User: The target is methylenetetrahydrofolate reductase from Strongyloidea, possibly a single domain: MNYNIVGYPLGHPESPSYKADLLYLKSKCDAGAQFIVTQLFFEAEVFEQFVRDCREMGITVPIIPGIMPIMGYDSIRRIATLSQLTIPESILSDLEPIKHDDDAVRKYGTIKAIEMCRRILSNGSAPSIHLYTMNREGACR

The starting nanobody, numbered sequentially rather than by an antibody scheme: QLQLVESGGGLVQAGGSMRLSCAASRNVYFFDVGWHRQAPGKQRELVAKIRLSRTSYADSVKGRFTISRDNTKNTVYLQMNSLKVEDTAVYYCAAEQGIDDKEYWGQGTQVTVSS

Co-folded model of the target and the binder:
């Protein structure tokens, strides 16, 4: 029976600390969780730091990054609000001059997602990618 | 290691505003950096914290206080608006990273809100 748990590279909004998140995650892996899927994040280095922190904690299961391509200015802001995530200021600054051009935003988001996926897969931080979509979830390899 | 130096405290009238600064000796983007406060005779309490792009606040300051970070200056700020006499305390900046048990603390800065 496959059992997974969600990891929070950006931190869990209801947690007292990032360290507490990692300790909880470790306890679930020790209790039998077989892999970790992360909540979405916006920066590859945030995921990479999360993996290093987990390994330092003694978590050995696969860690699958959850990535959502930015497909629209308003839509990503709504998703971040619903997920209690803060979009990095650098991304908001990149989006500001193009926010009214849906095609430009979609192109930007696709490029950013591809760059993150390539970086994460090429450096061995993860064996595969989990893509969050508006319509349904999927996995990317 | 990491050194933290607070500044910006002082005397302010109730309803006023004040901004505290926490200058770090290195980049703290991946650190859990928090502002804590301790009023006379009270236990130290976490007021606000920031890690990466995520922030959180104690209920008593939500809507009035804002934590932020300028990574180019390695500085974390606490903007305090609509100050109340109850906000009078010594404010401390503290940081920790990952699974490291080390906590780093500044010296504290006094904030006094007069009626």
């Amino acid at each position: 029976m496959n059992y997974n748990i969600v990891g929070y590279p950006l931190g869990h909004p209801e947690s007292p600390s990032y360290k507490a998140d990692l300790l909880y995650l470790k306890s679930k892996c020790d209790a039998g969780a077989q892999f970790i899927v992360t909540q979405l994040f916006f920066e590859a280095e945030v995921f990479e730091q999360f993996v290093r922190d987990c390994r330092e904690m003694g978590i050995t299961v696969p860690i699958i990054p959850g990535i959502m391509p930015i497909m629209g200015y308003d839509s990503i802001r709504r998703i971040a609000t619903l997920s209690q995530l803060t979009i990095p200021e650098s991304i908001l600054s990149d989006l500001e001059p193009i926010k009214h051009d849906d095609d430009a935003v979609r192109k930007y988001g696709t490029i950013k997602a591809i760059e993150m996926c390539r970086r994460i897969l090429s450096n061995g931080s993860a064996p595969s990618i989990h893509l969050y979509t508006m319509n349904r979830e999927g996995a990317c390899r | 290691q990491l050194q933290l130096v607070e500044s910006g405290g002082g005397l302010v009238q109730a309803g006023g505003s004040m901004r505290l600064s926490c200058a770090a000796s290195r980049n703290v983007y991946f650190f859990d950096v928090g502002w804590h406060r301790q009023a006379p005779g009270k236990q130290r309490e976490l007021v606000a914290k920031i890690r990466l792009s995520r922030t959180s606040y104690a209920d008593s300051v939500k809507g009035r206080f804002t934590i932020s970070r300028d990574n180019t200056k390695n500085t974390v700020y606490l903007q305090m608006n609509s100050l109340k006499v109850e906000d009078t305390a010594v404010y401390y900046c503290a940081a920790e990273q990952g699974i490291d048990d080390k906590e780093y603390w500044g010296q504290g800065t006094q904030v006094t809100v007069s009626s």

Model: The structures and outcomes here are all computed predictions, not measurements.

User: Does p.Phe30Asn in CDR1 cost us any predicted binding?

Model: Yes, a great deal is predicted to be lost. The binder's Phe30 lies against a target helix at Glu45, Val46 and Gln49, and with asparagine no reliable pose emerges. A small polar amide probably cannot replace the ring's broad nonpolar surface.

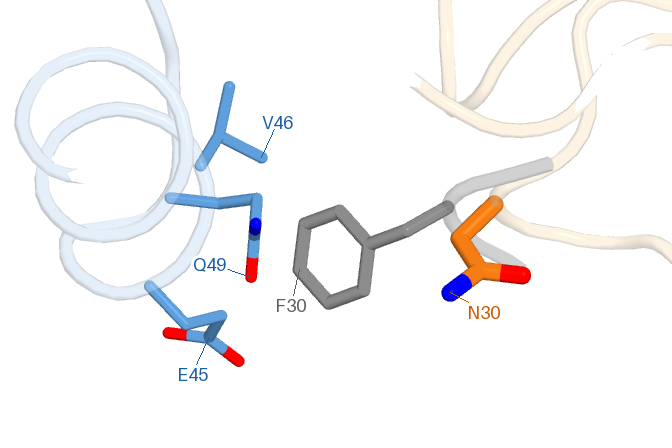
The p.Phe30Asn site, with the old side chain gray, the new one orange, and target Glu45, Val46 and Gln49 blue. Throughout, dashed lines are the polar contacts of just the one model drawn; a bond that most other predictions lack is treated as absent in the text.

User: What would you expect from p.Tyr29Arg in CDR1 with p.Arg51Leu and p.Leu52Ile in CDR2?

Model: Expect weaker binding, likely. Binder Arg29 replaces a hydrogen bond to target Glu43 with salt bridges to Glu43 and Glu45. However, Leu51 keeps target Tyr18 while losing the bond to the Pro9 backbone, and Ile52 keeps target Leu10 but not Val46. Hydrogen bonds from binder Lys49, Ser53 and Arg54 also go. No single mutation can be blamed, and none is kept.

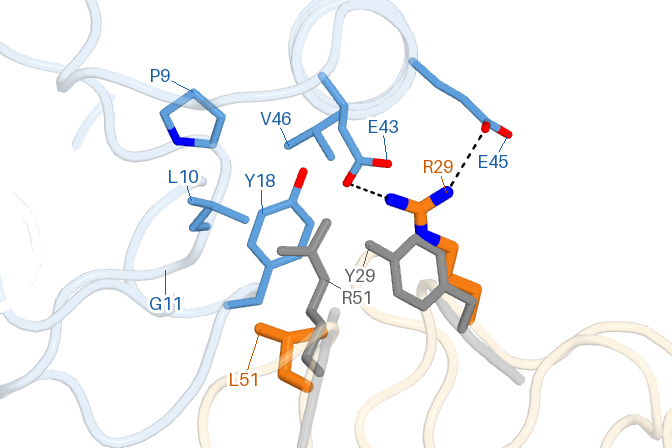
The p.Arg51Leu and p.Tyr29Arg sites, with target Pro9, Tyr18, Glu43 and Glu45.

User: Would the binder bind better or worse after p.Ser53Ala and p.Arg54Ile in CDR2?

Model: Far worse, by prediction. Binder Ser53 contacts target Thr86, while Arg54 hydrogen-bonds to the target backbone at Leu10, Gly11 and Gln84. Isoleucine's side chain cannot make such bonds, but the design has no dependable pose, and the two mutations' effects cannot be separated.

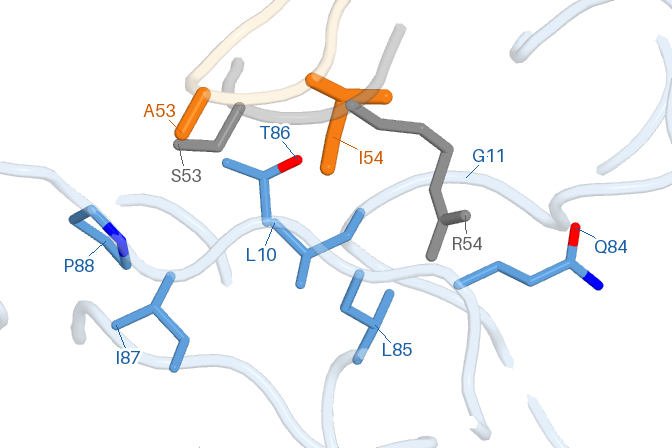
The p.Arg54Ile and p.Ser53Ala sites, with target Leu10, Gly11, Gln84 and Thr86.

User: Predict the direction in which p.Arg51Met shifts affinity.

Model: Downward; predicted affinity drops sharply. Binder Arg51 rests on target Tyr18 and bonds to the Pro9 backbone, whereas methionine yields no convincing complex. This spot may prefer a flat group with some polarity to a flexible nonpolar chain. The starting design remains the running best.

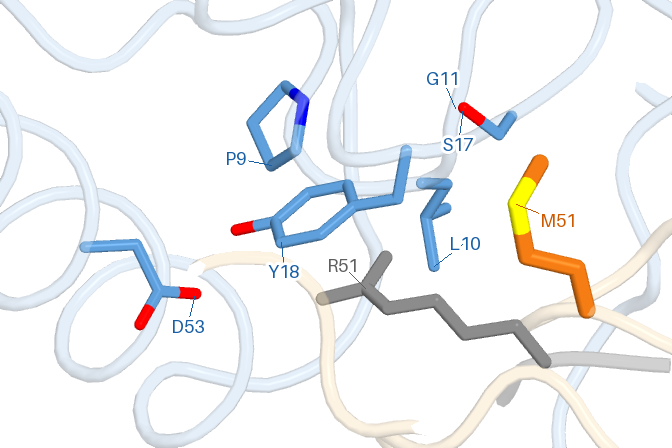
The p.Arg51Met site, with target Pro9, Leu10 and Tyr18.

User: Does p.Asp32Glu in CDR1 compromise binding relative to the running best?

Model: No, it's a predicted improvement. Binder Asp32 only grazes target Tyr18, while Glu32 sits against target Ser17 and hydrogen-bonds to the Tyr18 backbone. The charge is unchanged, so the extra methylene probably supplies the reach the carboxylate needs. This design becomes the running best.

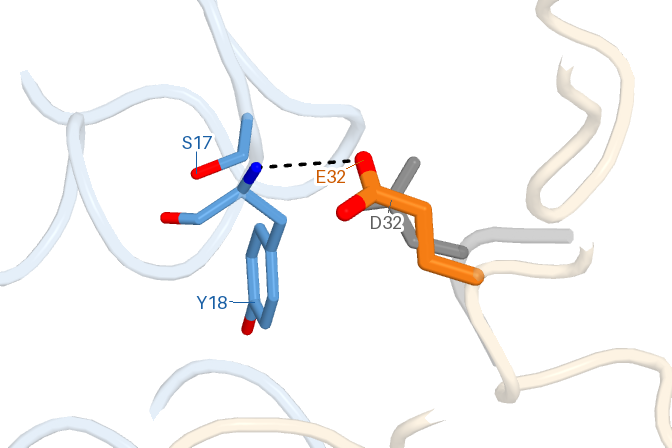
The p.Asp32Glu site, with target Ser17 and Tyr18.

User: Do p.Ser53Arg and p.Arg54Tyr cost us anything?

Model: Yes, predicted binding falls steeply. In the running best, Ser53 touches target Thr86, and Arg54 lies along target Leu10, Gly11 and Pro13, bonding to backbone at Gly11 and Gln84. The new design cannot be placed reliably. Its bulky pair may fit these loops poorly, and it is dropped.

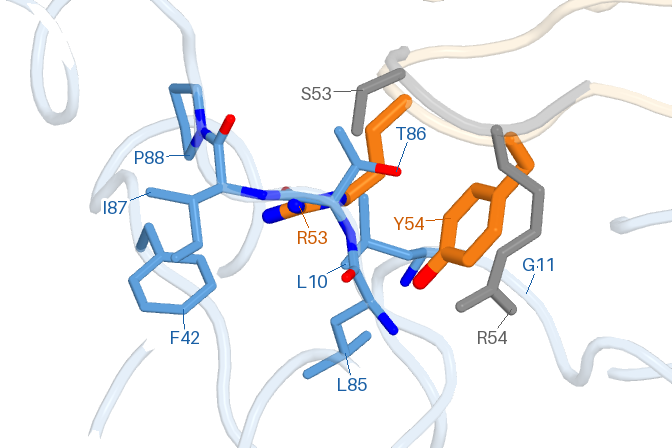
The p.Arg54Tyr and p.Ser53Arg variant laid onto the earlier pose, with target Leu10, Gly11 and Thr86.

User: What would you expect if p.Tyr29Arg, p.Arg51Tyr and, in CDR3, p.Ile99Val were applied together?

Model: Expect stronger binding, probably. Binder Arg29 turns a hydrogen bond to target Glu43 into salt bridges with Glu43 and Glu45, matching their negative charge. Tyr51 gives up the target Pro9 bond but keeps a flat group against Tyr18, and Val99 retains isoleucine's contacts with target Glu56 and Met57. Binder Arg54 gains target His12, while Lys49, Leu52 and Ser53 lose contacts. Arg29 also appears in an earlier, poorer design, so credit belongs to the combination, which becomes the running best.

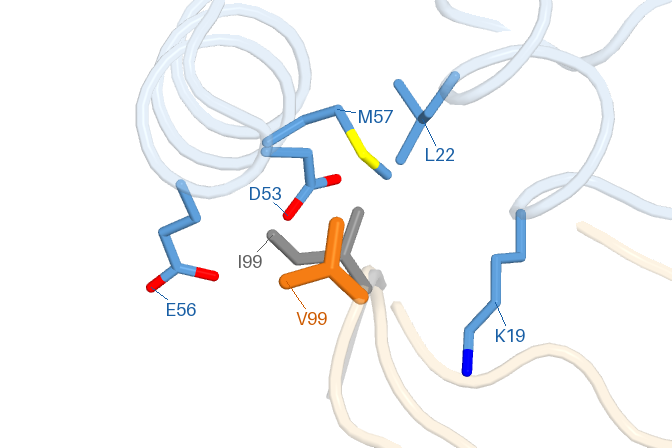
The p.Ile99Val site, with target Lys19, Glu56 and Met57.

User: Would binding be better or worse after p.Arg54Ala and, in CDR3, p.Gly98Tyr?

Model: Neither, it is predicted to be similar. Binder Ala54 loses target Pro13 but still touches Gly11 and His12, and its backbone bonds to that of Leu10. Tyr98 covers target Lys19, Leu22, Glu56 and Met57, where glycine makes little contact. Binder Ser56 gains target Pro16, but Val99 loses target Met57 and Asp101 loses its salt bridge to target Lys19. Gains and losses may cancel, and the running best stands.

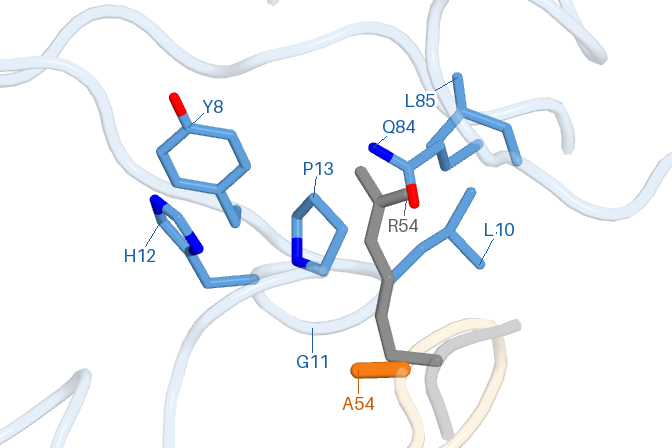
The p.Arg54Ala site, with target Leu10, Gly11, His12 and Pro13.

User: Predict which way p.Tyr51Val and p.Leu52Gln shift affinity.

Model: Downward; the predicted drop is large. Binder Tyr51 and Leu52 rest on target Tyr18 and Leu10 respectively, and their replacements give no trustworthy pose. Removing the ring while making its neighbour polar plausibly strips away hydrophobic contact. Neither mutation is kept.

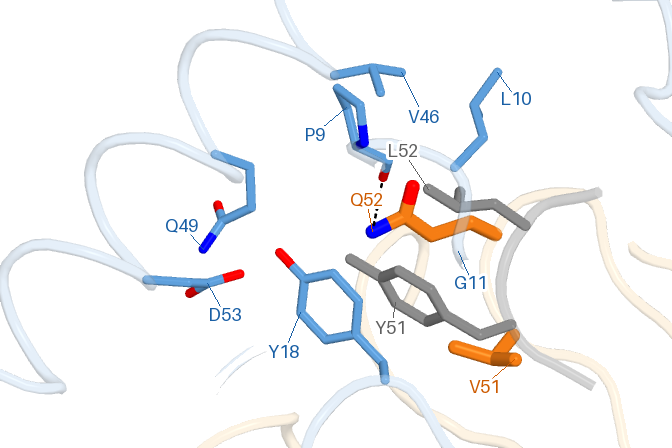
The p.Leu52Gln and p.Tyr51Val sites, with target Leu10, Tyr18 and Val46.

User: Does p.Ser53Arg alone compromise binding relative to the running best?

Model: Yes, it compromises predicted binding. Binder Ser53 hydrogen-bonds to the backbone of target Thr86, whereas arginine merely leans on that residue. A small side chain seems to suit this loop better than a long charged one, and serine stays.

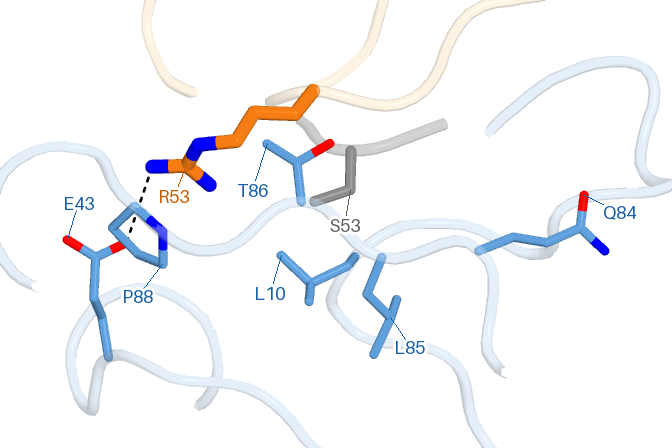
The p.Ser53Arg site, with target Leu85, Thr86 and Pro88.

User: Does p.Gly98Glu cost us anything?

Model: Yes, binding is predicted to weaken. Binder Gly98 only brushes the target, and glutamate reaches target Leu22, Asp53, Glu56 and Met57. That places a negative charge beside acidic residues, probably outweighing the added contact. Binder Val99 also loses target Met57, and Asp101 loses its bridge to target Lys19. Glycine stays.

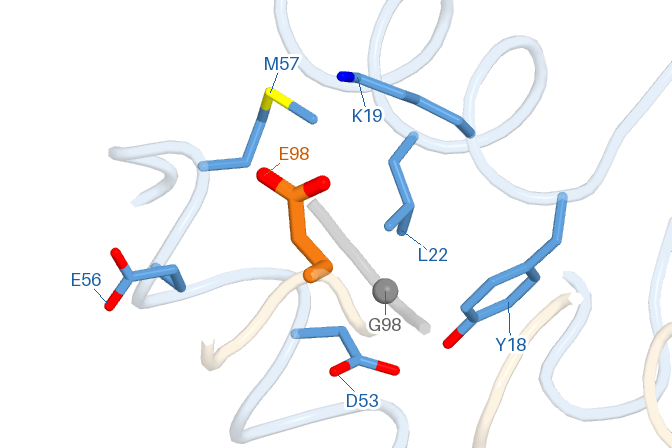
The p.Gly98Glu site, with target Leu22, Asp53, Glu56 and Met57.

User: What would you expect from p.Ser53Arg together with p.Thr55Gln in CDR2?

Model: Expect weaker binding, likely. Binder Arg53 touches target Thr86 and Pro88 but again lacks serine's hydrogen bond to the backbone. Binder position 55 makes no lasting contact as either residue. The result resembles p.Ser53Arg alone, suggesting glutamine offers no rescue, and both are dropped.

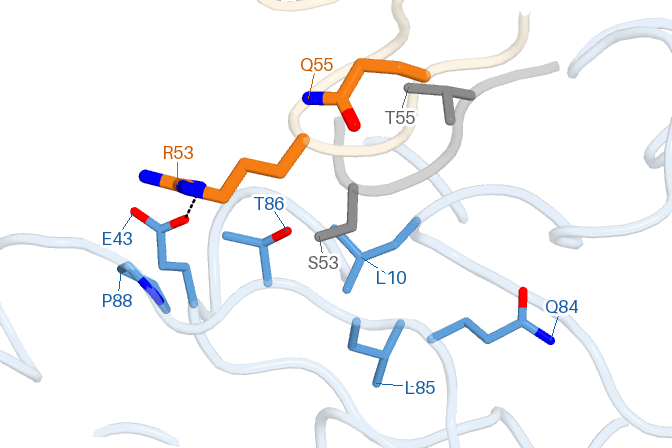
The p.Ser53Arg and p.Thr55Gln sites, with target Gln84, Thr86 and Pro88.

User: Would the binder fare better or worse after p.Phe30Leu, p.Ser53Thr and p.Arg54Ser?

Model: Much worse, according to the prediction. These mutations disturb binder Phe30 on the target helix, Ser53 at target Thr86, and Arg54 along target Gly11, His12 and Pro13. No credible pose remains. Losing the ring is a plausible cause, given p.Phe30Asn, but this design cannot isolate it. The running best stands.

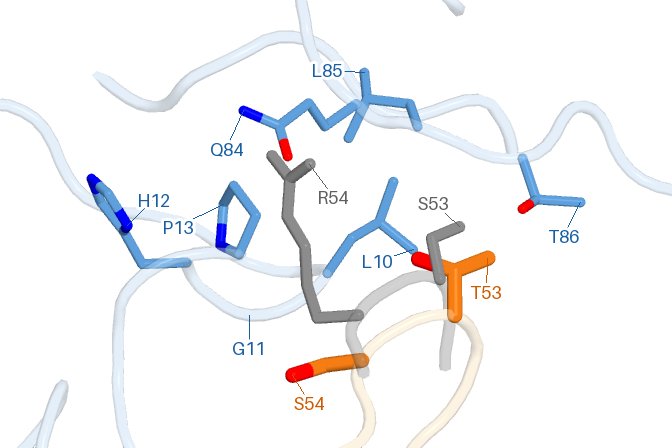
The p.Arg54Ser and p.Ser53Thr sites, with target Gly11, His12, Pro13 and Thr86.

User: Predict the shift in affinity from p.Arg29Gln, p.Arg54Ile and, in CDR3, p.Asp100Leu.

Model: Downward; computed affinity falls a long way. The binder adopts a different pose. Its Gln29 lacks the salt bridges to target Glu43 and Glu45 and just skims Leu82. Ile54 moves to target Val37, His130 and Tyr132, while Leu100 meets target His12, Glu14 and Ser15 instead of grazing Lys19. These contacts probably reflect displacement of the whole binder rather than useful additions, and nothing is kept.

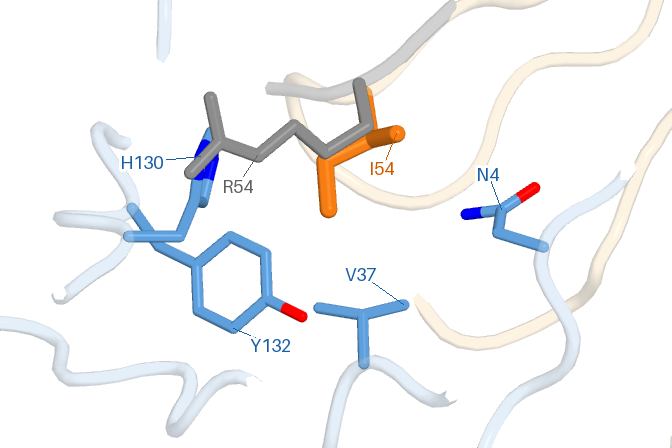
The p.Arg54Ile site, with the old binder laid onto the new pose beside target Val37, His130 and Tyr132.

User: Do p.Glu32Gln and p.Val99Asp compromise binding relative to the running best?

Model: Yes, severely, in the prediction. Binder Glu32 engages target Ser17 and Tyr18, and Val99 lies on target Glu56 and Met57, but the new design finds no settled pose. Aspartate may be repelled by Glu56 and pair poorly with methionine, though neutralizing binder Glu32 could also matter. Both are dropped.

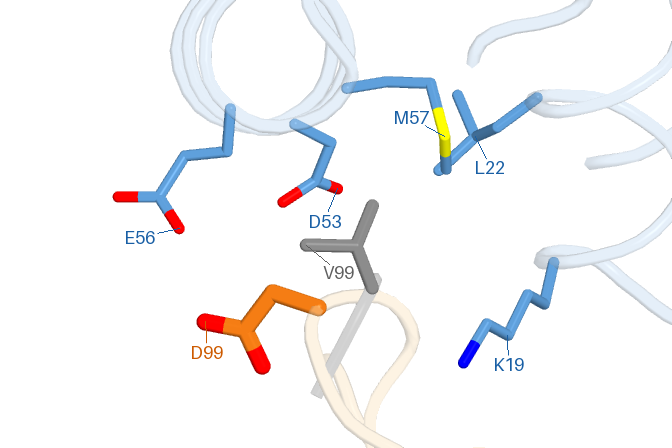
The p.Val99Asp site, with target Asp53, Glu56 and Met57.

User: Do p.Leu52Val and p.Asp100Ser cost us anything?

Model: No, the design gains predicted binding. Binder Val52 keeps leucine's contact with target Leu10, and Ser100 bonds through its backbone to target Lys19, which aspartate hardly reaches. Binder Tyr51 and Arg54 gain contacts with target Leu10, and Lys49 regains its bond to the target Pro16 backbone, although Ser53 loses its bond to target Thr86. The smaller side chains may let both loops settle closer. The pair is carried into the running best.

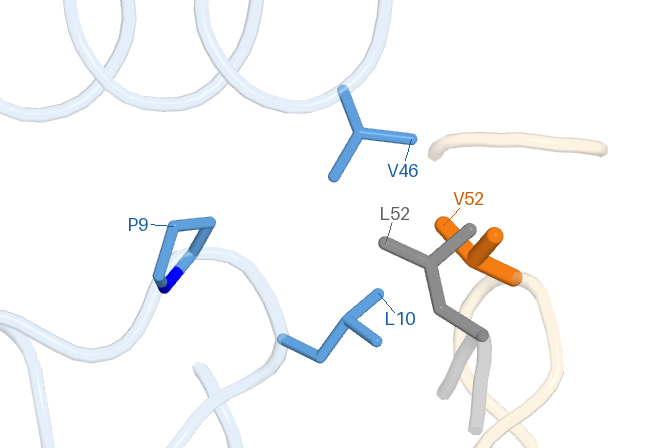
The p.Leu52Val site, with target Pro9, Leu10 and Val46.

User: What would you expect from p.Gln97Thr and p.Val99Thr in CDR3?

Model: Expect roughly unchanged binding. Binder Thr99, shaped like valine, keeps target Glu56 and Met57, adds Asp53 and hydrogen-bonds to Glu56. Thr97 brushes target Lys19, where glutamine has no stable contact. Meanwhile binder Glu96 loses its salt bridge to that lysine, perhaps offsetting the gain. The running best stands.

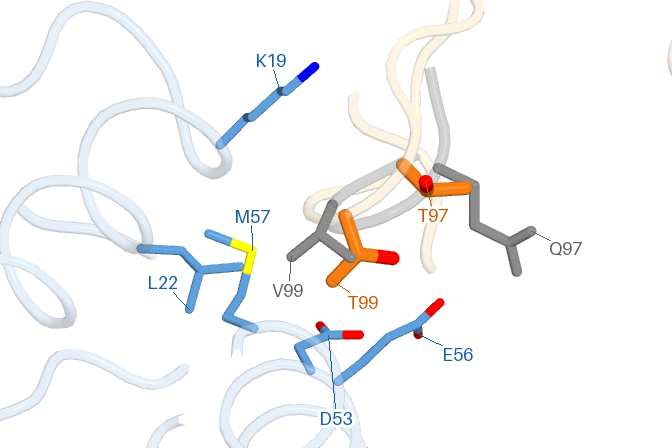
The p.Val99Thr and p.Gln97Thr sites, with target Lys19, Asp53, Glu56 and Met57.

User: Would the binder bind better or worse after p.Phe30Ser?

Model: Far worse, as modelled. Binder Phe30 spans target Glu45, Val46 and Gln49, while serine scarcely reaches Gln49. Together with p.Phe30Asn, this suggests that the helix needs a large nonpolar partner. Phenylalanine stays.

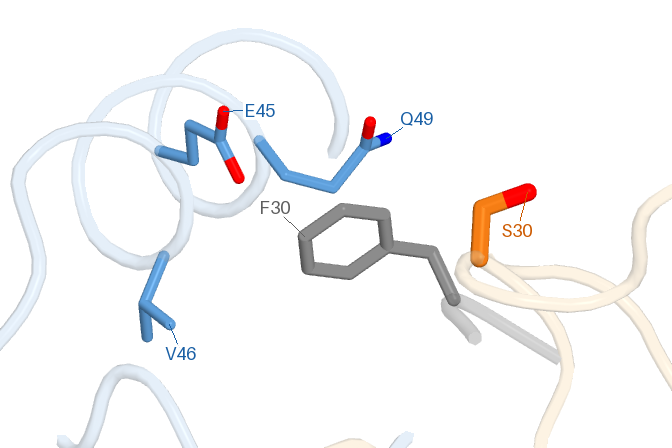
The p.Phe30Ser site, with target Glu45, Val46 and Gln49.

User: Which design is best overall?

Model: It carries p.Tyr29Arg, p.Asp32Glu, p.Arg51Tyr, p.Leu52Val, p.Ile99Val and p.Asp100Ser. It is predicted to bind far better than the start, with a confidently modelled interface.

Its sequence: QLQLVESGGGLVQAGGSMRLSCAASRNVRFFEVGWHRQAPGKQRELVAKIYVSRTSYADSVKGRFTISRDNTKNTVYLQMNSLKVEDTAVYYCAAEQGVSDKEYWGQGTQVTVSS

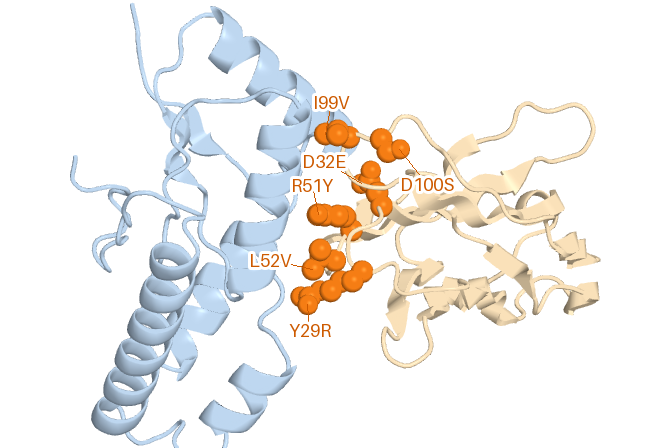
The whole final complex, with the target pale blue, the binder pale orange and side chains that differ from the start as orange spheres.

User: What does this target want from a binder?

Model: In CDR1, the predictions favor the Phe30 ring against the target helix around Val46, and Glu32 reaching the target Tyr18 backbone. Single mutations support both. Binder Arg29 complements target Glu43 and Glu45, though its evidence comes only from combinations.

In CDR2, they favor Tyr51 and a compact hydrophobic Val52 over target Tyr18 and Leu10, with a small Ser53. Binder Arg54 bonds to the target backbone from Leu10 to Pro13, although alanine is tolerated alongside p.Gly98Tyr, and Lys49 bonds to the backbone of target Pro16.

In CDR3, they favor a small uncharged residue at 99 against target Glu56 and Met57, while binder Glu96, Asp101 and the Ser100 backbone hold target Lys19.

They disfavor small polar residues at binder position 30, methionine at 51, arginine at 53, and negative charge at 98, and possibly 99, facing the target's acidic Asp53 and Glu56.